# Editing a minibinder against a helix-hairpin-helix domain

The target is a helix-hairpin-helix DNA-binding motif class 1 domain-containing protein from an Oscillospiraceae bacterium.

Target sequence: MNVPGIGEIILEGLRDQVTVGAPSVTAASAGTTHEITQDYNSGLININTATASQLTALNGIGETKAAAIVEYREQYGDFGSVDELLNVPGIGEKTLANIRGQITV

Starting binder sequence: SNSVEIFFDDDKITVVARSGGRRIYPEQFRGIDPKDIKNFKKALGVGDDDKIEVDENNVDKIIEEAKKHLDEKTVEKIKKALKEALEIVKSQ

In silico complex, binder last:
Amino acid sequence: MNVPGIGEIILEGLRDQVTVGAPSVTAASAGTTHEITQDYNSGLININTATASQLTALNGIGETKAAAIVEYREQYGDFGSVDELLNVPGIGEKTLANIRGQITV
Amino acid sequence: SNSVEIFFDDDKITVVARSGGRRIYPEQFRGIDPKDIKNFKKALGVGDDDKIEVDENNVDKIIEEAKKHLDEKTVEKIKKALKEALEIVKSQ
């Protein structure tokens, strides 16, 4: 008499429990798709939360301009609009026009 | 530390007085031809840094170079802003 059923049942029970629990980690890692979407939503950079390093990804924004953006918001508070970047030392209308489609507040 | 700085963008020059790491007196000069700013930066040796620190030792050179590259009204405004900023940081 073959009793693989008992061994299989026990293994099936463990797989069911583990599958429900452990593959939920995989399903939570399918939240990897969600995290990817969160982090790179069409490349918009929030100028109130971005680090100086992240701001250098913007065209025409080097280390000096990025530091100036961060320093401005640290001194004067969060930007109320992207147009407020014109108040930042070293940010002119041409630079703002170039990056307007890549930033948000 | 206390300093006066000039920041450059393609069409804007900004004069800043800095005290203890904070900006006290930003003055902005917009509508400048980008070619003129580029040539001015080159003459000052600013390079990719997009800013230069200003003190009593270099302010006259900076104004002289500005006269060669920028219009007279803009130069007068920048000169006034630089002198005011230097007085601010000296009185700190």

All structures and binding outcomes described here were computed, not measured.

## Design 1: Q28I

The edit Q28I, in the binder's third strand, gave a design expected to be a weaker binder than the starting sequence, which remained the reference. Neither could be placed reliably on the target, so contacts could not explain the difference.

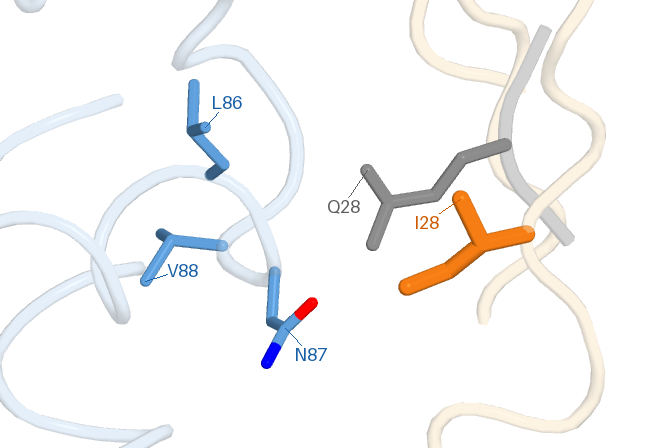
Q28I near target L86, N87 and V88, with the old side chain gray, the new one orange and target residues blue. In every panel, a dashed line is a polar contact in that particular model; the text goes by what most predictions agree on, which may be fewer bonds.

## Design 2: Q28N

With Q28N, the modelled interface improved, and this design became the reference. Asparagine kept glutamine's amide on a shorter side chain. N28 made no consistent contact with the target, leaving the gain without a direct explanation.

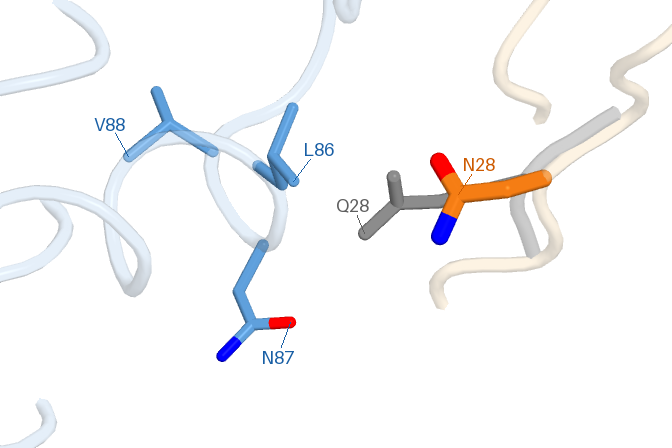
Q28N near target L86, N87 and V88.

## Design 3: T14S and R23M

Together, T14S in the second strand and R23M in the third made the modelled interaction stronger, and both were carried forward. S14 kept threonine's contact with target P89 and added a hydrogen bond to the target's G90 backbone. M23 retained arginine's contacts with target Q75 and P89, while also lying against E71 and bonding through its backbone to Y76.

Elsewhere, binder N28 now hydrogen-bonded to the backbone of target N87, while binder D49 lost its bond to target T64. Neither edit could be credited alone.

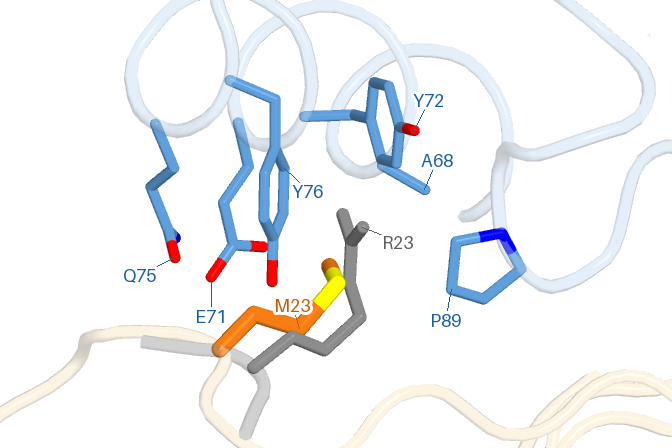
R23M among target A68, E71, Y72, Q75, Y76 and P89.

## Design 4: D9N

The first-strand edit D9N was expected to give a much weaker binder and was discarded. D9 had nestled against the target's G90–G92 loop, formed a salt bridge with K65, and hydrogen-bonded to T95 and the G92 backbone. With N9, no reliable pose remained. Since the two side chains are similar in size, the carboxylate's charge and hydrogen-bond acceptors probably mattered.

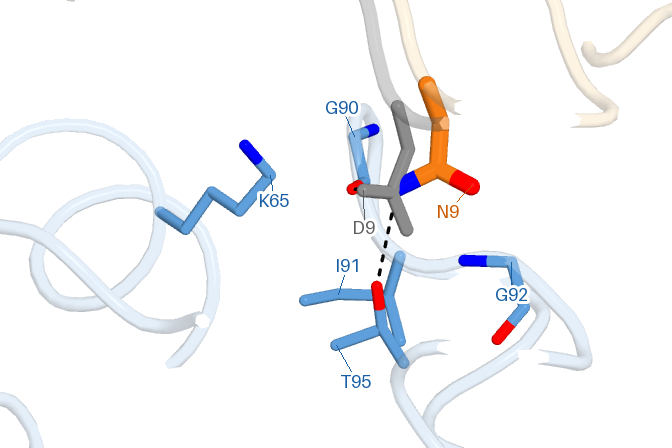
D9N with target K65, G90, I91, G92 and T95.

## Design 5: F8E

The neighboring edit F8E was inferior by the score, and the reference stood. F8 had only grazed target K65 and G90, and E8 only grazed K65. Nearby, binder D11 lost its contacts with target K94 as binder D10 gained a bond there, and binder D50 lost its salt bridge to K65. Phenylalanine may have helped indirectly, by keeping the strand in position.

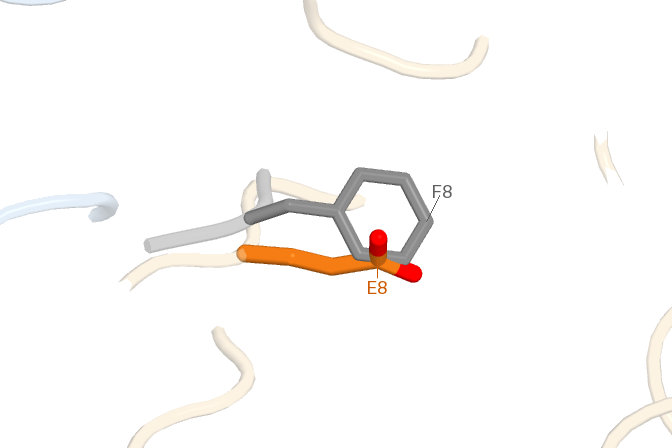
F8E, with no target residue close enough to draw.

## Design 6: F7M

After F7M, also in the first strand, the modelled interface improved greatly, making this the new reference. F7 had rested against target T64 and P89, and M7 reached G90 as well. Flexible methionine may have fitted this surface better than a rigid ring.

Binder M23 gained contacts with target A68 and Y72, and binder R18 with E71. The improvement came despite losing the D9 salt bridge to target K65 and the M23 backbone bond to target Q75.

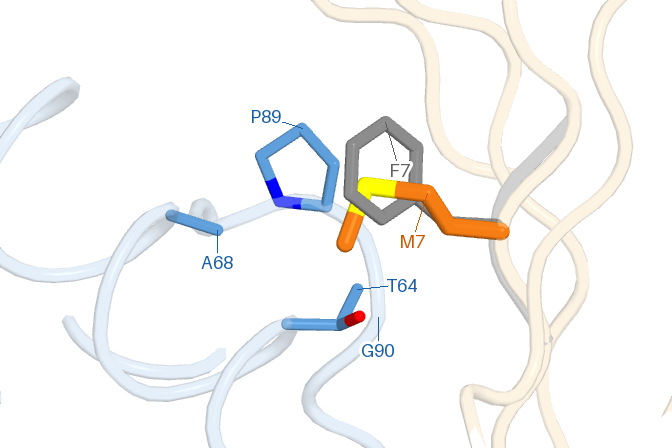
F7M against target T64, A68, P89 and G90.

## Design 7: M23I

M23I left the modelled interaction essentially unchanged, so methionine was retained. I23 still lay against target A68, E71, Y72 and P89. It no longer nestled against Y76, but kept its backbone hydrogen bond to that residue. The patch apparently accepted either hydrophobic side chain.

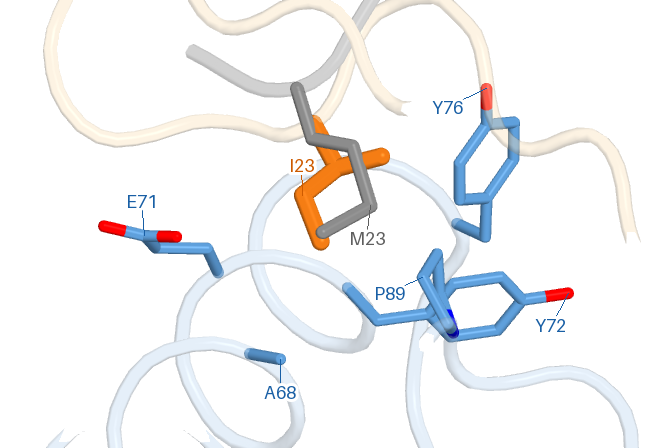
M23I among target A68, E71, Y72, Y76 and P89.

## Design 8: R30Y

The loop edit R30Y was comparable to the reference by the score and was not adopted. R30 had only brushed target L86 and N87, whereas Y30 hydrogen-bonded to the L86 backbone. A bond at the interface's edge may have done little more than replace one to water.

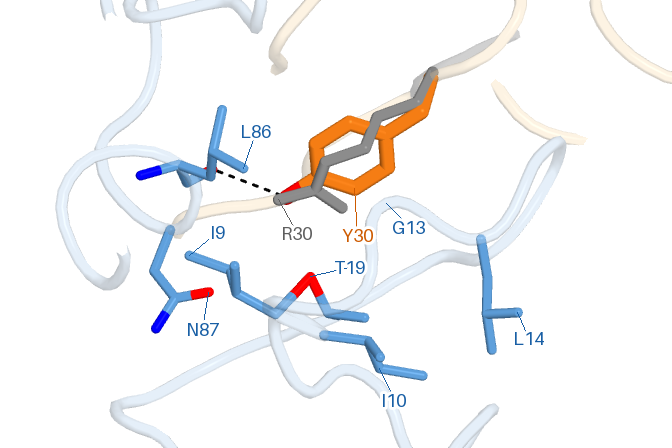
R30Y, with the old binder laid onto the new pose, near target I9, I10, G13, L14, T19, L86 and N87.

## Design 9: D11E and R22L

When D11E, in a loop, was combined with R22L, in the third strand, the modelled interface deteriorated. Neither was kept. The longer E11 preserved aspartate's contacts with target G92 and E93 but lost the hydrogen bond to the K94 backbone. Leucine could not reproduce arginine's hydrogen bond to target Q75 and scarcely reached it. Either loss could have contributed.

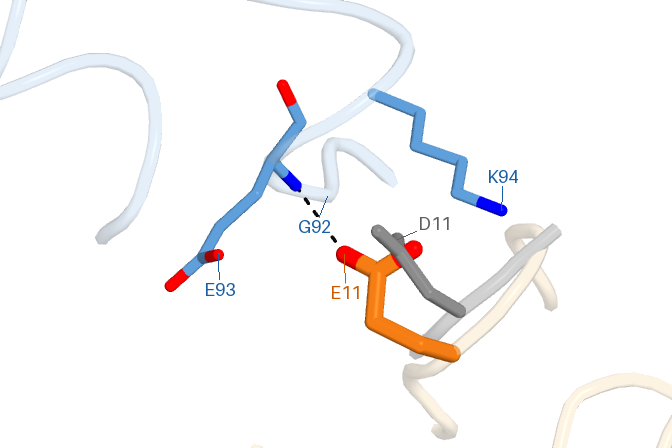
D11E beside target G92, E93 and K94.

## Design 10: D9E and G21E

Pairing D9E with the loop edit G21E gave a design expected to be a far weaker binder, and the reference stood. No dependable pose was found. Glutamate kept the charge of D9 but may have been too long for its bonds to target G92 and T95. G21 had been at the fringe of target E71, so an acid there might also have been repelled.

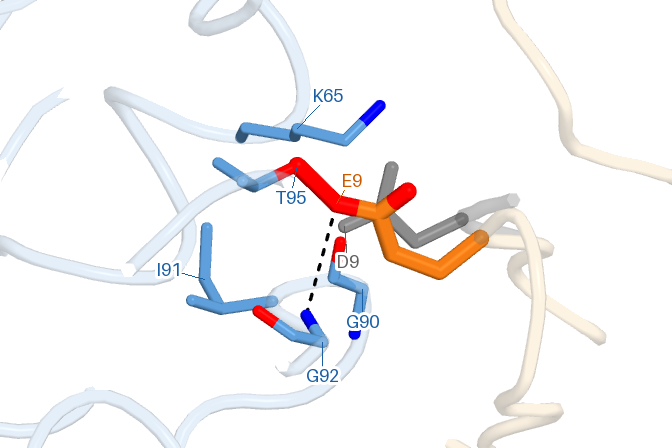
D9E with target K65, G90, I91, G92 and T95.

## Design 11: D9E and R22Y

With D9E and R22Y, the modelled interaction became much weaker, and both were dropped. The pose was again uncertain, so neither the old D9 contacts nor the bond from position 22 to target Q75 could be confirmed. The shared edit cast suspicion on D9E, although it was not tested alone.

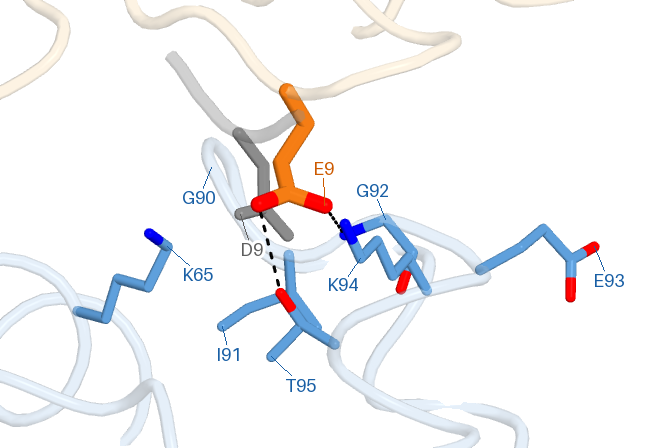
D9E with target K65, G90–K94 and T95.

## Design 12: S14T and L86I

S14T, together with L86I in the binder's third helix, was markedly inferior by the score and was set aside. T14 kept serine's contacts with target P89 and G90, and binder position 86 had no lasting target contact before or after. However, binder M7 lost target T64 and G90, and binder M23 lost A68. Added branching at either edited site may have shifted these methionines.

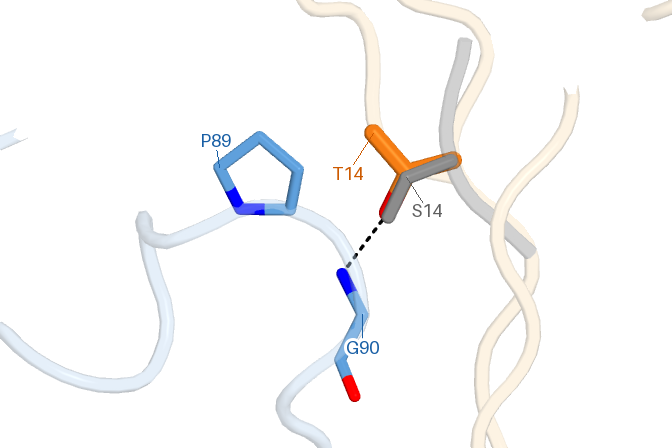
S14T beside target P89 and G90.

## Design 13: M23I and N28L

The modelled interface deteriorated sharply with M23I and N28L, so the reference was unchanged. I23 lost its contacts with target A68, Y72, Y76 and P89, keeping E71 and bonding through its backbone to Q75. L28 exchanged the hydrogen bond to target N87 for nonpolar contact with N87 and P89, while binder P26 came away from Y76 and P89. Because M23I alone had been neutral, N28L was the likelier cause.

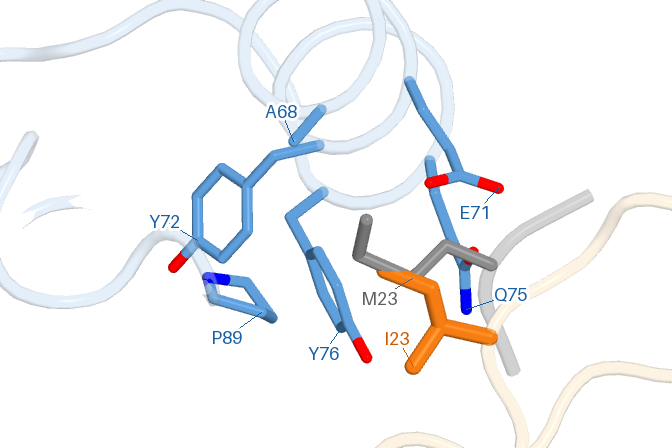
M23I among target A68, E71, Y72, Q75, Y76 and P89.

## Design 14: K51R

K51R, in the fourth strand, was expected to bind about as well as the reference and was not carried forward. Both long, basic side chains lay against target T64, and an added contact between binder M7 and target A68 brought no clear benefit.

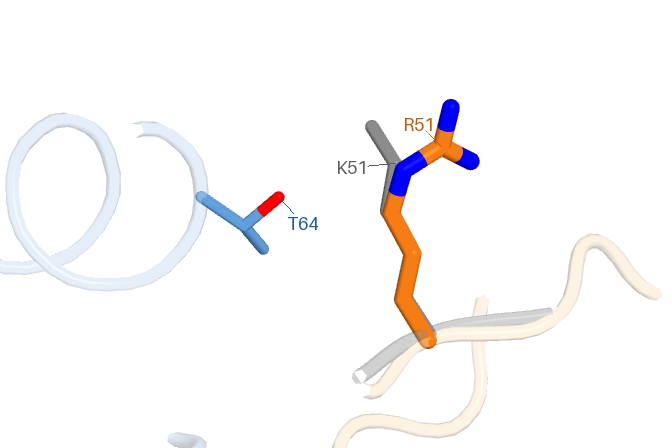
K51R beside target T64.

## Design 15: N28I

N28I made the modelled interaction far weaker and was rejected. Isoleucine touched target N87 and P89 but could not replace asparagine's hydrogen bond to the N87 backbone. Binder P26 again lost target Y76 and P89, and binder M23 lost Y72. The asparagine bond may have held the third strand in place.

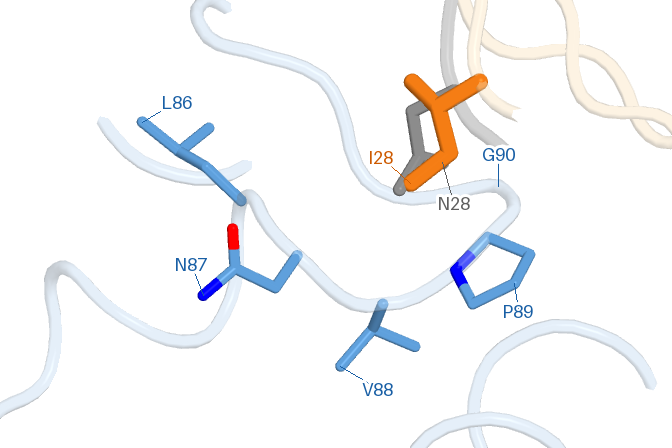
N28I beside the target's L86–G90 segment.

## Design 16: F8W and R18T

The combination of F8W and the second-strand edit R18T was expected to be a much weaker binder, and the reference stood. F8 had bonded through its backbone to target K65, but W8 only skimmed K65 and G90. The short, neutral T18 lost arginine's contact and salt bridge with target E71. Binder D11 also lost target G92 and E93. The effects of the two edits could not be separated.

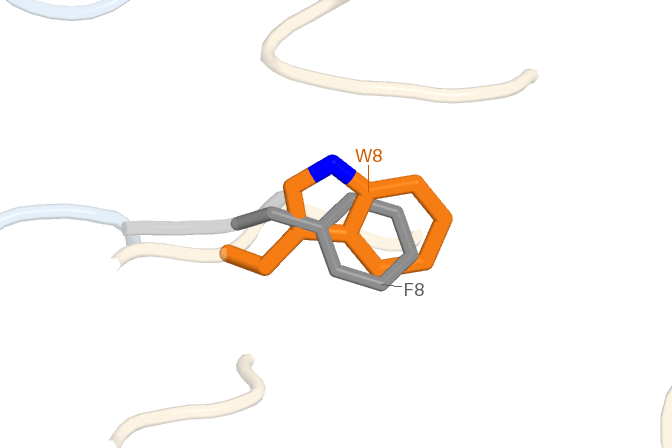
F8W, with no target residue close enough to draw.

## Design 17: N28M

N28M was inferior by the score and was not kept. M28 touched target N87 without hydrogen-bonding to its backbone, while binder M7 lost target T64 and binder M23 lost A68. Although less costly than isoleucine, methionine likewise seemed a poor substitute for the short amide.

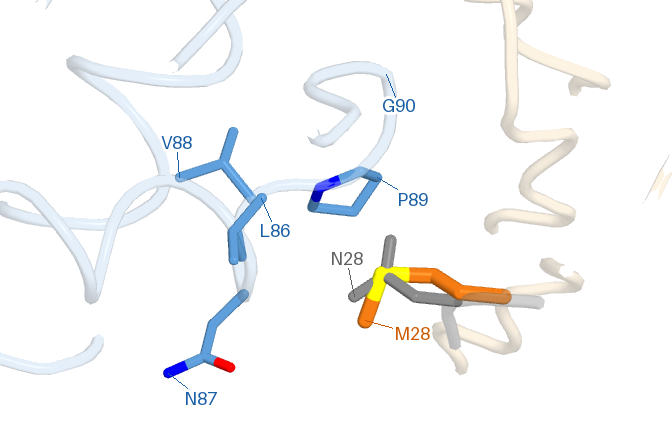
N28M beside the target's L86–G90 segment.

## What the predictions favor

Design 6 was the best overall, carrying F7M, T14S, R23M and Q28N. It was far superior to the start by the score, and its interface was predicted with confidence.

Final binder sequence: SNSVEIMFDDDKISVVARSGGRMIYPENFRGIDPKDIKNFKKALGVGDDDKIEVDENNVDKIIEEAKKHLDEKTVEKIKKALKEALEIVKSQ

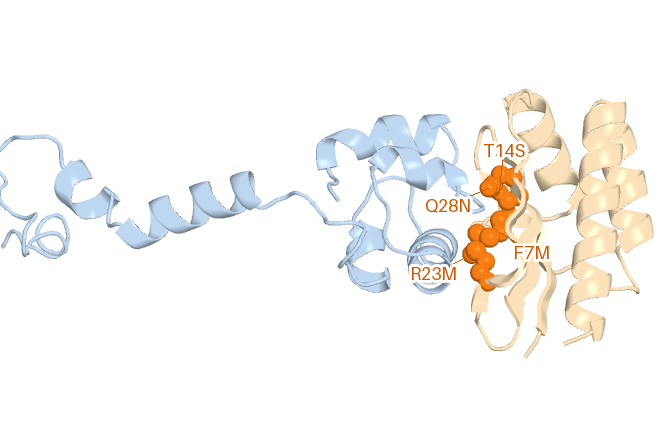
The final complex, with the target pale blue, the binder pale orange and side chains that differ from the start as orange spheres.

The predictions favored hydrophobic contact around target P89, supplied by binder M7, V16, M23 and P26. Methionine suited position 7 better than phenylalanine, while position 23 accepted methionine or isoleucine against target A68, E71 and Y72.

The target's exposed backbone from L86 to K94 appeared to need well-placed polar partners: binder D9, D11, K12, S14 and N28. The evidence was clearest for aspartate at 9 and asparagine at 28. Binder R18, R22 and D50 added polar links to target E71, Q75 and K65, respectively, although none was tested alone.

The predictions argued against neutralizing D9, putting glutamate at 8 or placing a hydrophobic residue at 28. Combined edits also cautioned, less certainly, against lengthening D9 or D11 and removing R18 or R22.